The target was a GNAT family N-acetyltransferase from Arsenicicoccus, or possibly one domain of it. Its site, an acid-rich stretch of strands and an adjoining loop, was faced by a 112-residue nanobody.

Target sequence: MTDVQVTNNPEQHRYEARIDGELAGFAEYQLTDDLAEFTHTEVDPAFEGKGVGSALARYGLDDVREQGTRKVKPTCPFIKGWIERHREYEPLVYGG

Starting nanobody: EVQLVESGGGLVQAGGSLRLSCVASGIISSGSIMAWYRQPPGNERDWVATIRRDRTHYADSVKGRFTVSRDNAKNTLYLQMNSLEPEDTATYYCWDGRRNIWGQGTLVTVSS

Folding the sequences together gives this model.
Amino acid sequence: MTDVQVTNNPEQHRYEARIDGELAGFAEYQLTDDLAEFTHTEVDPAFEGKGVGSALARYGLDDVREQGTRKVKPTCPFIKGWIERHREYEPLVYGG
Amino acid sequence: EVQLVESGGGLVQAGGSLRLSCVASGIISSGSIMAWYRQPPGNERDWVATIRRDRTHYADSVKGRFTVSRDNAKNTLYLQMNSLEPEDTATYYCWDGRRNIWGQGTLVTVSS
Repeated sequence: MTDVQVTNNPEQHRYEARIDGELAGFAEYQLTDDLAEFTHTEVDPAFEGKGVGSALARYGLDDVREQGTRKVKPTCPFIKGWIERHREYEPLVYGG
Repeated sequence: EVQLVESGGGLVQAGGSLRLSCVASGIISSGSIMAWYRQPPGNERDWVATIRRDRTHYADSVKGRFTVSRDNAKNTLYLQMNSLEPEDTATYYCWDGRRNIWGQGTLVTVSS
């Protein structure tokens, strides 16, 4: 069973995914008062096939929703595509 | 616009060594993921090694024989290949995870 642990790193402006303590990927963002723009997602090829990208998307979008102060602007193609497949997040999207 | 150019490939006998270089035309962040892949003739492109900062990961088939490293001052990624086997014959590609770009490749042929 592969556990992907996701945390927010506000100093680096990204959500970070770890497997067994090793950084497996991250999702970068830029914040304004009312927007969280997801700009770039990277997954280390050594950790492909382990759900890293999905964990980053789910955790990051849930975190923005729980804070309740921002809408999401998904300029990153991975996050944008993920939202298109998980329509429950559409109300969170800026302009959506 | 950043370009990646691989070099150092060639013909080598089994048991030999080669060092590949990947030179970037722009600055490569040490915090970004970079990797080597290889494509054996007639086969799919396979992951070989990853580096981010001082952390490295290797495919099982090359672990202990290949070493990935970088020289940030030269914007260059290296792959040291030792104890080469005929199955290591492939075109080797450099990949920049930040920009999702590939080099054009350098051919390595390992003869028995």

Residues are numbered sequentially along each chain, not by an antibody scheme. On the target, the strands supplied Arg14, Glu22, Leu23, Phe26, Glu28, His40, Glu42 and Val43, and the loop ran from Asp44 to Glu48.

All structures and outcomes here were computed, so they are plausible predictions that no experiment has checked. Each mutant was built on the best design so far, called the reference, and its mutations were kept only if it did better. Every mutation was in the nanobody.

## Mutant 1: I33L and R98S

Ile33 in CDR1 rested against the target's Asp44 and made a backbone hydrogen bond to Glu42. Arg98 in CDR3 formed a salt bridge with the target's Glu28 and leaned on His40. For binding, I33L with R98S was predicted to be detrimental. The mutant could not be placed reliably. Serine cannot replace a salt bridge, but either mutation could have been responsible.

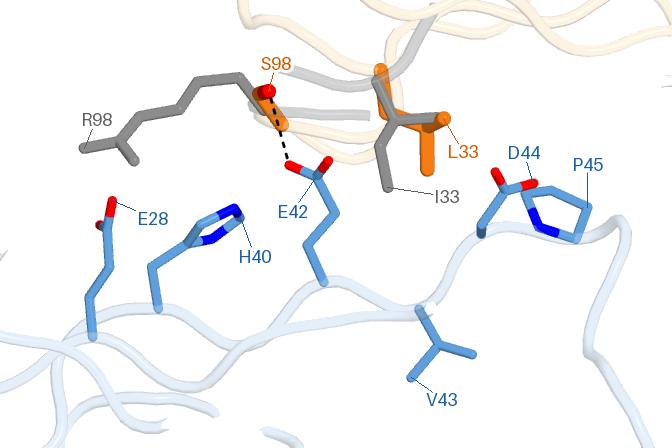
I33L and R98S near the target's Glu28, His40, Glu42 and Asp44, with old side chains gray, new ones orange and target residues blue. Throughout, dashed lines are the polar contacts of just the one model drawn; the description keeps to bonds found in a majority of the models.

## Mutant 2: H57L

His57 in CDR2 lay against the target's Glu22, Ala46 and Phe47. The modelled interaction with the H57L mutant suffered. No dependable pose emerged, perhaps because leucine offers neither a flat ring nor polarity at a partly acidic spot.

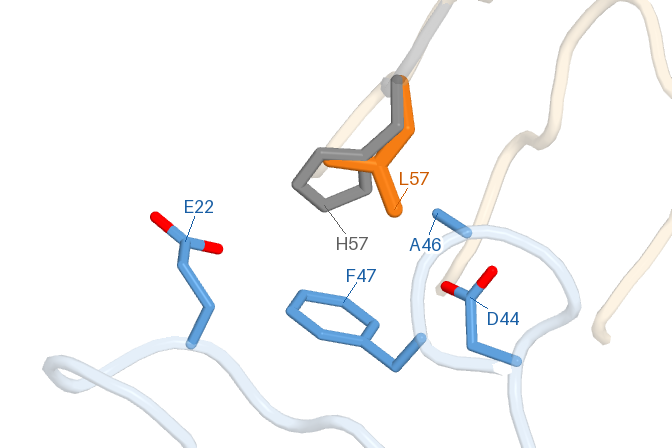
H57L overlaid on the reference pose, with the target's Glu22, Asp44, Ala46 and Phe47.

## Mutant 3: S29D

Ser29 in CDR1 had no lasting contact with the target. The predicted affinity of the S29D mutant came out ahead, and it became the reference. Asp29 made no lasting contact either, so the contacts did not explain the gain.

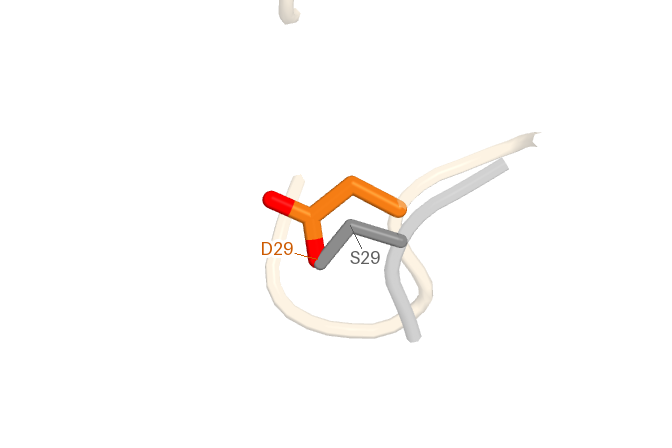
S29D, with no target residue close enough to be drawn.

## Mutant 4: S32N and G97M

Ser32 in CDR1 hydrogen-bonded to the target's Glu42, while Gly97 in CDR3 grazed His40 and Glu42. In the model, S32N with G97M was a strongly affinity-reducing change. The binding arrangement became uncertain. Both mutations added bulk near Glu42, so crowding was possible, though neither could be singled out.

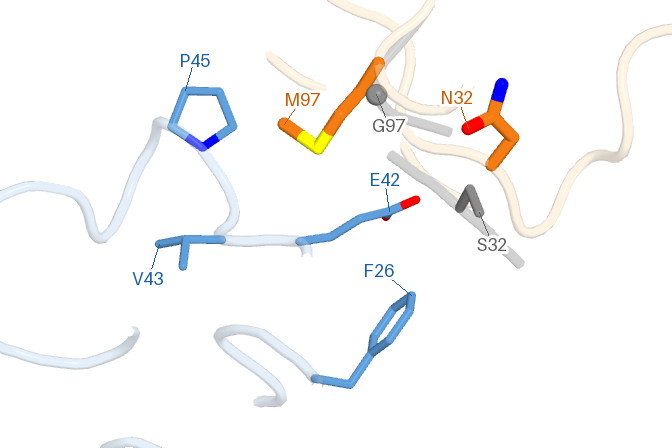
S32N and G97M beside the target's Phe26, Glu42, Val43 and Pro45.

## Mutant 5: R52Y and R55K

In CDR2, Arg52 touched the target's Leu23, and Arg55 formed a salt bridge with the target's Glu22. Following R52Y and R55K, the target was predicted to be bound better, and both mutations joined Asp29 in the reference.

Tyr52 hydrogen-bonded to the target's Arg14 and lay against Leu23 and Phe26, while Lys55 held no regular contact. Elsewhere, Ile33 reached the target's Phe26, His57 gained a hydrogen bond to Asp44, and Arg98 added a salt bridge to Glu42, although Ser32 lost its bond to that glutamate. A neutral ring plausibly suited the greasy patch beside Arg14, but this pair alone could not apportion the credit.

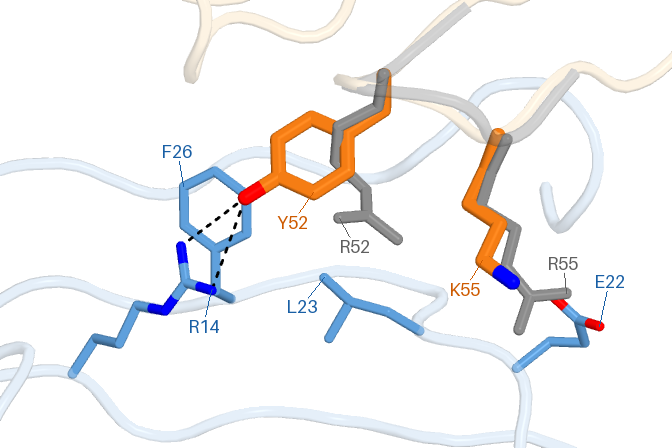
R52Y and R55K with the target's Arg14, Glu22, Leu23 and Phe26.

## Mutant 6: I33T and R98K

Ile33 now touched the target's Phe26, Glu42 and Asp44, and Arg98 bridged Glu28 and Glu42 while resting on His40. For the I33T and R98K mutant, predicted affinity fell sharply. The model found no convincing placement. Threonine offers less hydrophobic surface, and lysine lacks arginine's broad, forked tip for engaging two acids; either loss could have mattered.

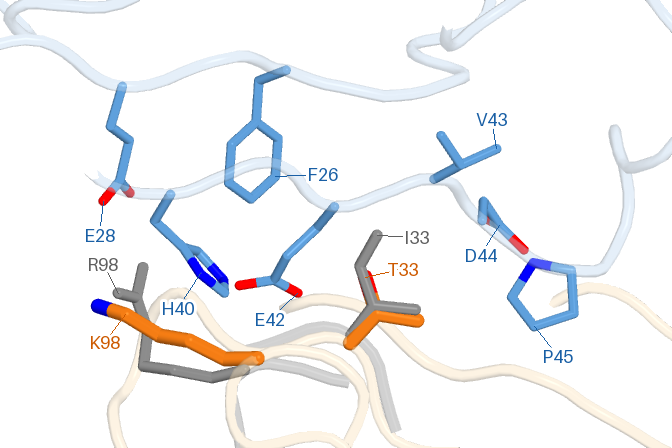
I33T and R98K overlaid on the reference pose, near the target's Phe26, Glu28, His40, Glu42 and Asp44.

## Mutant 7: G97S

Gly97 only brushed the target's His40 and Glu42. For binding, G97S was computed to be beneficial, and it was carried into the reference. Ser97 settled against Glu42 and hydrogen-bonded to it, probably because serine supplies a donor for the acid while taking up little room.

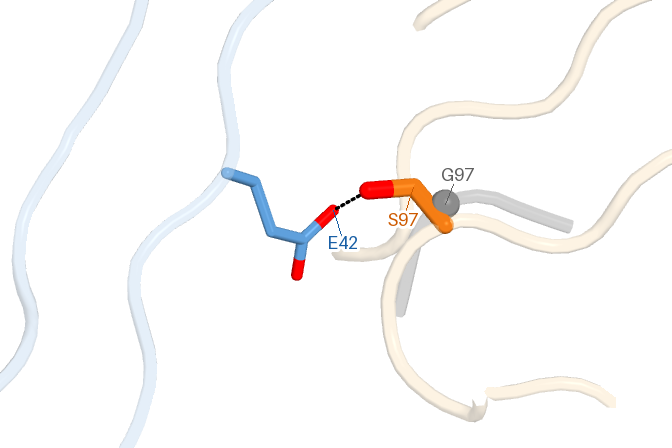
G97S beside the target's Glu42.

## Mutant 8: S32N and Y52F

Ser32 by now just skimmed the target's Glu42, and Tyr52 bonded to Arg14 while covering Leu23 and Phe26. With S32N and Y52F, the predicted interaction suffered badly. Asn32 still only skimmed Glu42. Phe52 kept both hydrophobic contacts but lacked the bond to Arg14. That suggested a role for tyrosine's hydroxyl, although Asn32, also present in mutant 4, could have contributed.

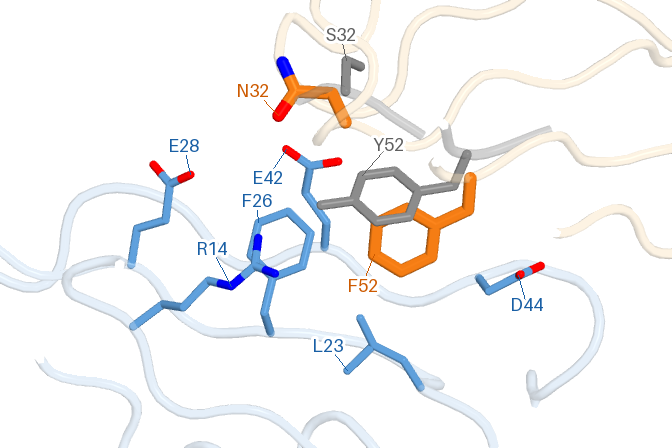
S32N and Y52F with the target's Arg14, Leu23, Phe26 and Glu42.

## Mutant 9: Y52R

This mutation restored the original arginine in place of Tyr52, the partner of the target's Arg14, Leu23 and Phe26. The computed affinity of the Y52R mutant came out far behind. Arg52 still touched Leu23, but missed Phe26 and put a positive charge near Arg14. Ile33 also lost the target's Phe26, while Ser32 regained its bond to Glu42. With Lys55 unchanged, this isolated the value of Tyr52, which likely came from covering the hydrophobic patch and bonding to Arg14 instead of repelling it.

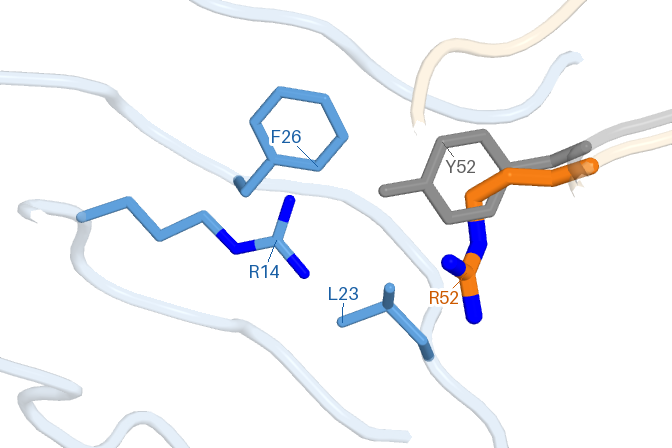
Y52R near the target's Arg14, Leu23 and Phe26.

## Mutant 10: W95Y and S97I

In CDR3, Trp95 sat against the target's Pro45, and Ser97 hydrogen-bonded to Glu42. W95Y with S97I was modelled as a strongly affinity-reducing change. Tyr95 made no persistent contact, and Ile97 touched Glu42 and Pro45 without the hydrogen bond. Losing the large ring against proline, losing the hydroxyl beside the acid, or both could have explained the drop.

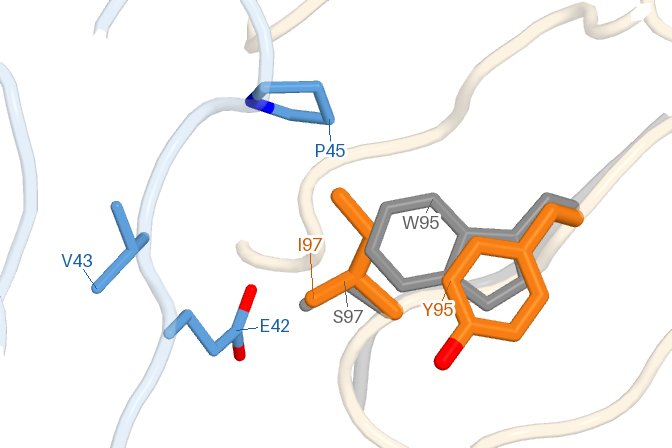
W95Y and S97I with the target's Glu42, Val43 and Pro45.

## Mutant 11: G31S

Gly31 in CDR1 had only glancing contact with the target's Phe26 and Glu42. Following G31S, the target was expected to be bound about as well as before, so the reference stood. Ser31 made the same faint contacts, apparently too peripheral for a small side chain to matter.

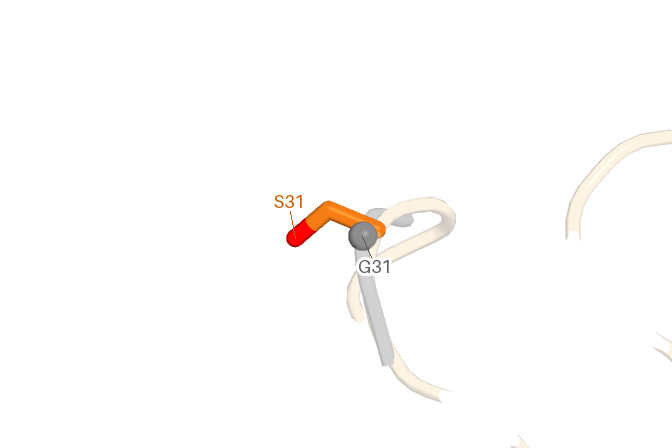
G31S, with no target residue near enough to appear.

## Mutant 12: S97T

Ser97 both nestled against the target's Glu42 and hydrogen-bonded to it. For the S97T mutant, predicted affinity fell steeply. Thr97 kept the hydrogen bond but lost the close packing. A hydroxyl was evidently not enough, and the extra methyl group may have spoiled a tight fit.

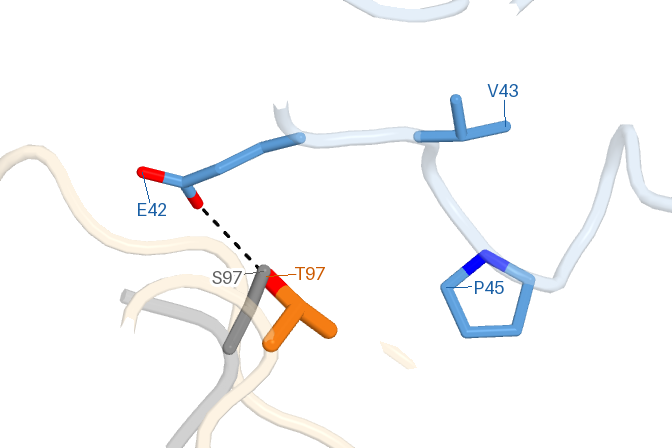
S97T beside the target's Glu42, Val43 and Pro45.

## Mutant 13: H57Q

His57 hydrogen-bonded to the target's Asp44 and lay against Ala46 and Phe47. For binding, H57Q was predicted to be highly detrimental. No trustworthy pose was obtained. Glutamine can hydrogen-bond, so, taken with leucine, the result suggested that histidine's ring shape mattered along with its polarity.

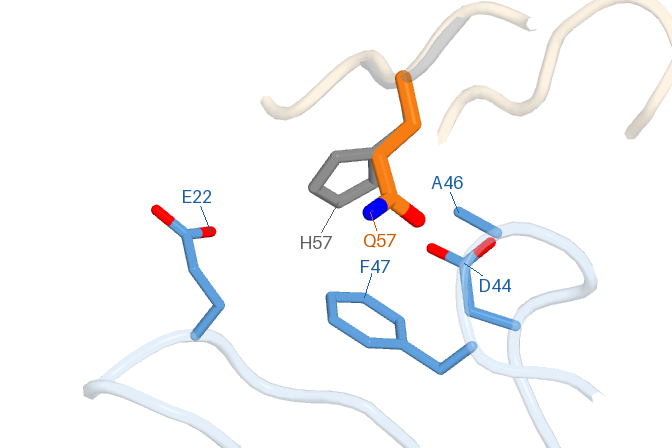
H57Q laid onto the reference pose, with the target's Glu22, Asp44, Ala46 and Phe47.

## Mutant 14: I33P

Ile33 touched the target's Phe26, Glu42 and Asp44, with its backbone bonded to Glu42. The modelled interaction with the I33P mutant suffered severely. Its position on the target was unresolved. Proline has no backbone NH and restricts the chain, so it may have disrupted that bond as well as the side-chain fit.

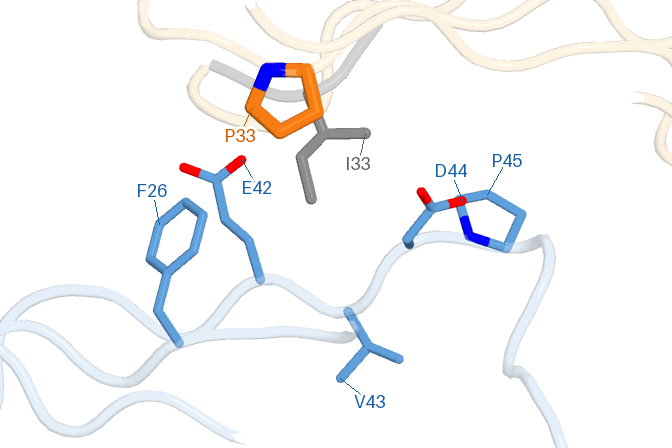
I33P overlaid on the reference pose, near the target's Phe26, Glu42 and Asp44.

## Mutant 15: I33L

Leucine was now tried alone in place of Ile33, which contacted the target's Phe26, Glu42 and Asp44. The predicted affinity of the I33L mutant came out behind. Leu33 retained only Asp44, and the backbone bond to Glu42 was gone. Since the two residues are isomers, the position of the branch probably mattered.

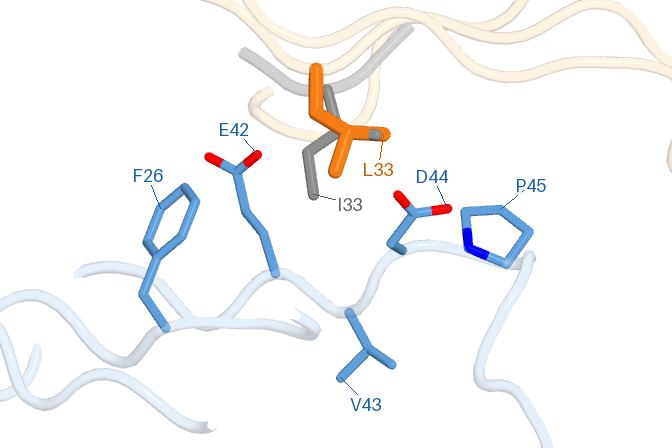
I33L with the target's Phe26, Glu42 and Asp44.

## Mutant 16: I33Y

Tyrosine replaced Ile33 in its spot among the target's Phe26, Glu42 and Asp44. In the complex, I33Y was computed to be a strongly affinity-reducing change. The mutant had no well-defined pose, perhaps because the ring was too large for the space.

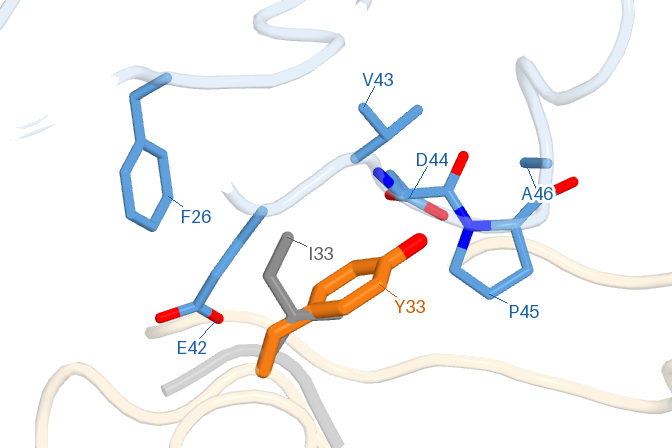
I33Y laid onto the reference pose, beside the target's Phe26, Glu42, Asp44 and Pro45.

## Mutant 17: H57K

Lysine replaced His57, which bonded to the target's Asp44 and touched Ala46 and Phe47. Following H57K, the target was predicted to be bound less well. Lys57 kept Ala46 and Phe47 but traded the Asp44 bond for a salt bridge with Glu22. That pairing, made by a flexible side chain, apparently could not make up for histidine's compact polar ring.

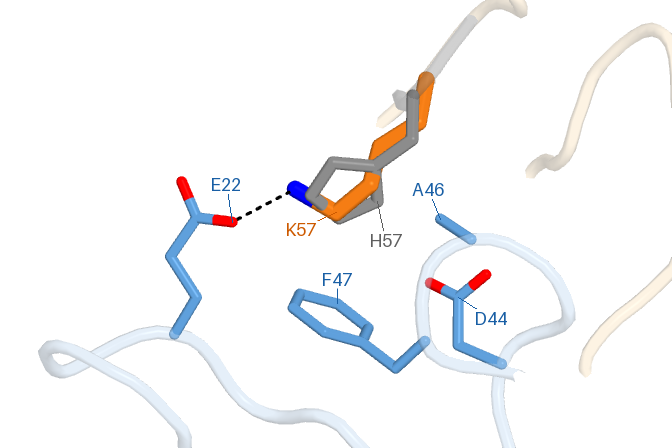
H57K with the target's Glu22, Asp44, Ala46 and Phe47.

## Mutant 18: I33R

Arginine took the place of Ile33, next to the target's Phe26 and the acids Glu42 and Asp44. For the I33R mutant, modelled affinity fell a long way. The nanobody could not be positioned with confidence. As with the other replacements here, shape seemed decisive, even with opposite charges nearby.

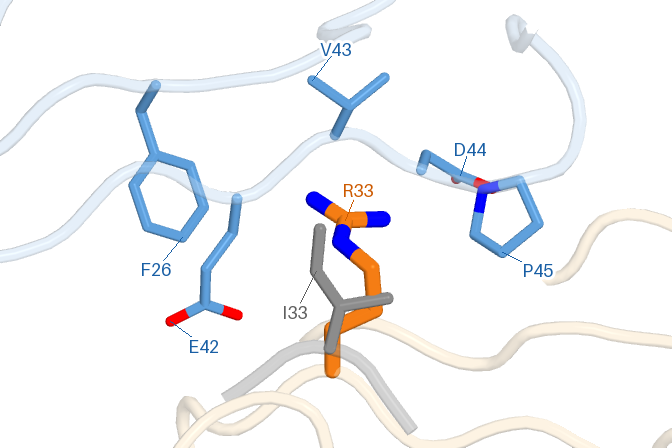
I33R overlaid on the reference pose, near the target's Phe26, Glu42 and Asp44.

## Mutant 19: S97A and R98D

Ser97 hydrogen-bonded to the target's Glu42, and Arg98 paired with Glu28 and Glu42 while touching His40. For binding, S97A with R98D was predicted to be very detrimental. No reliable complex emerged. Alanine removed a hydroxyl and aspartate put a negative charge by two acids; both were plausible causes.

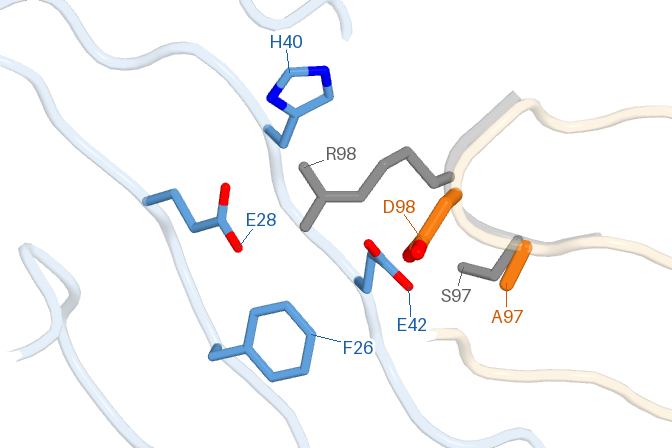
S97A and R98D laid onto the reference pose, with the target's Phe26, Glu28, His40 and Glu42.

## The final design

The best design was mutant 7, carrying S29D, R52Y, R55K and G97S. It was predicted to bind far better than the starting nanobody, with a confidently modelled interface.

Final nanobody: EVQLVESGGGLVQAGGSLRLSCVASGIIDSGSIMAWYRQPPGNERDWVATIYRDKTHYADSVKGRFTVSRDNAKNTLYLQMNSLEPEDTATYYCWDSRRNIWGQGTLVTVSS

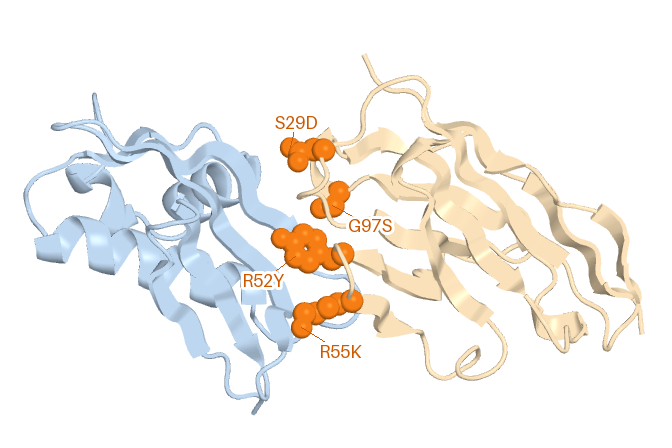
The whole final complex, with the target pale blue, the nanobody pale orange and the side chains that differ from the start as orange spheres.

## What this target wants

The predictions favored closely fitting polar partners for the target's acids. The nanobody's Ser97 suited Glu42, where even threonine was costly. His57 bonded to Asp44 while resting on Ala46 and Phe47, and outperformed leucine, glutamine and lysine. Arg98 spanned Glu28 and Glu42 and looked worth keeping, although it was only ever changed alongside another residue.

They also favored particular shapes around the target's Phe26. Nanobody position 33 preferred isoleucine to leucine, proline, tyrosine and arginine. Position 52 did best with tyrosine, whose ring covered Leu23 and Phe26 and whose hydroxyl could bond to Arg14.

The nanobody's Tyr37, Trp47 and Trp95 surrounded the target's Pro45, and its Thr50 bonded to Asp44, though none of these was tested alone. Position 31 tolerated serine, and Asp29 helped for reasons the contacts did not reveal.

The things to avoid, by these predictions, were a positive charge beside the target's Arg14, anything bulkier than serine at nanobody position 97, and trading a well-fitted residue for a positive one simply because the site is acidic.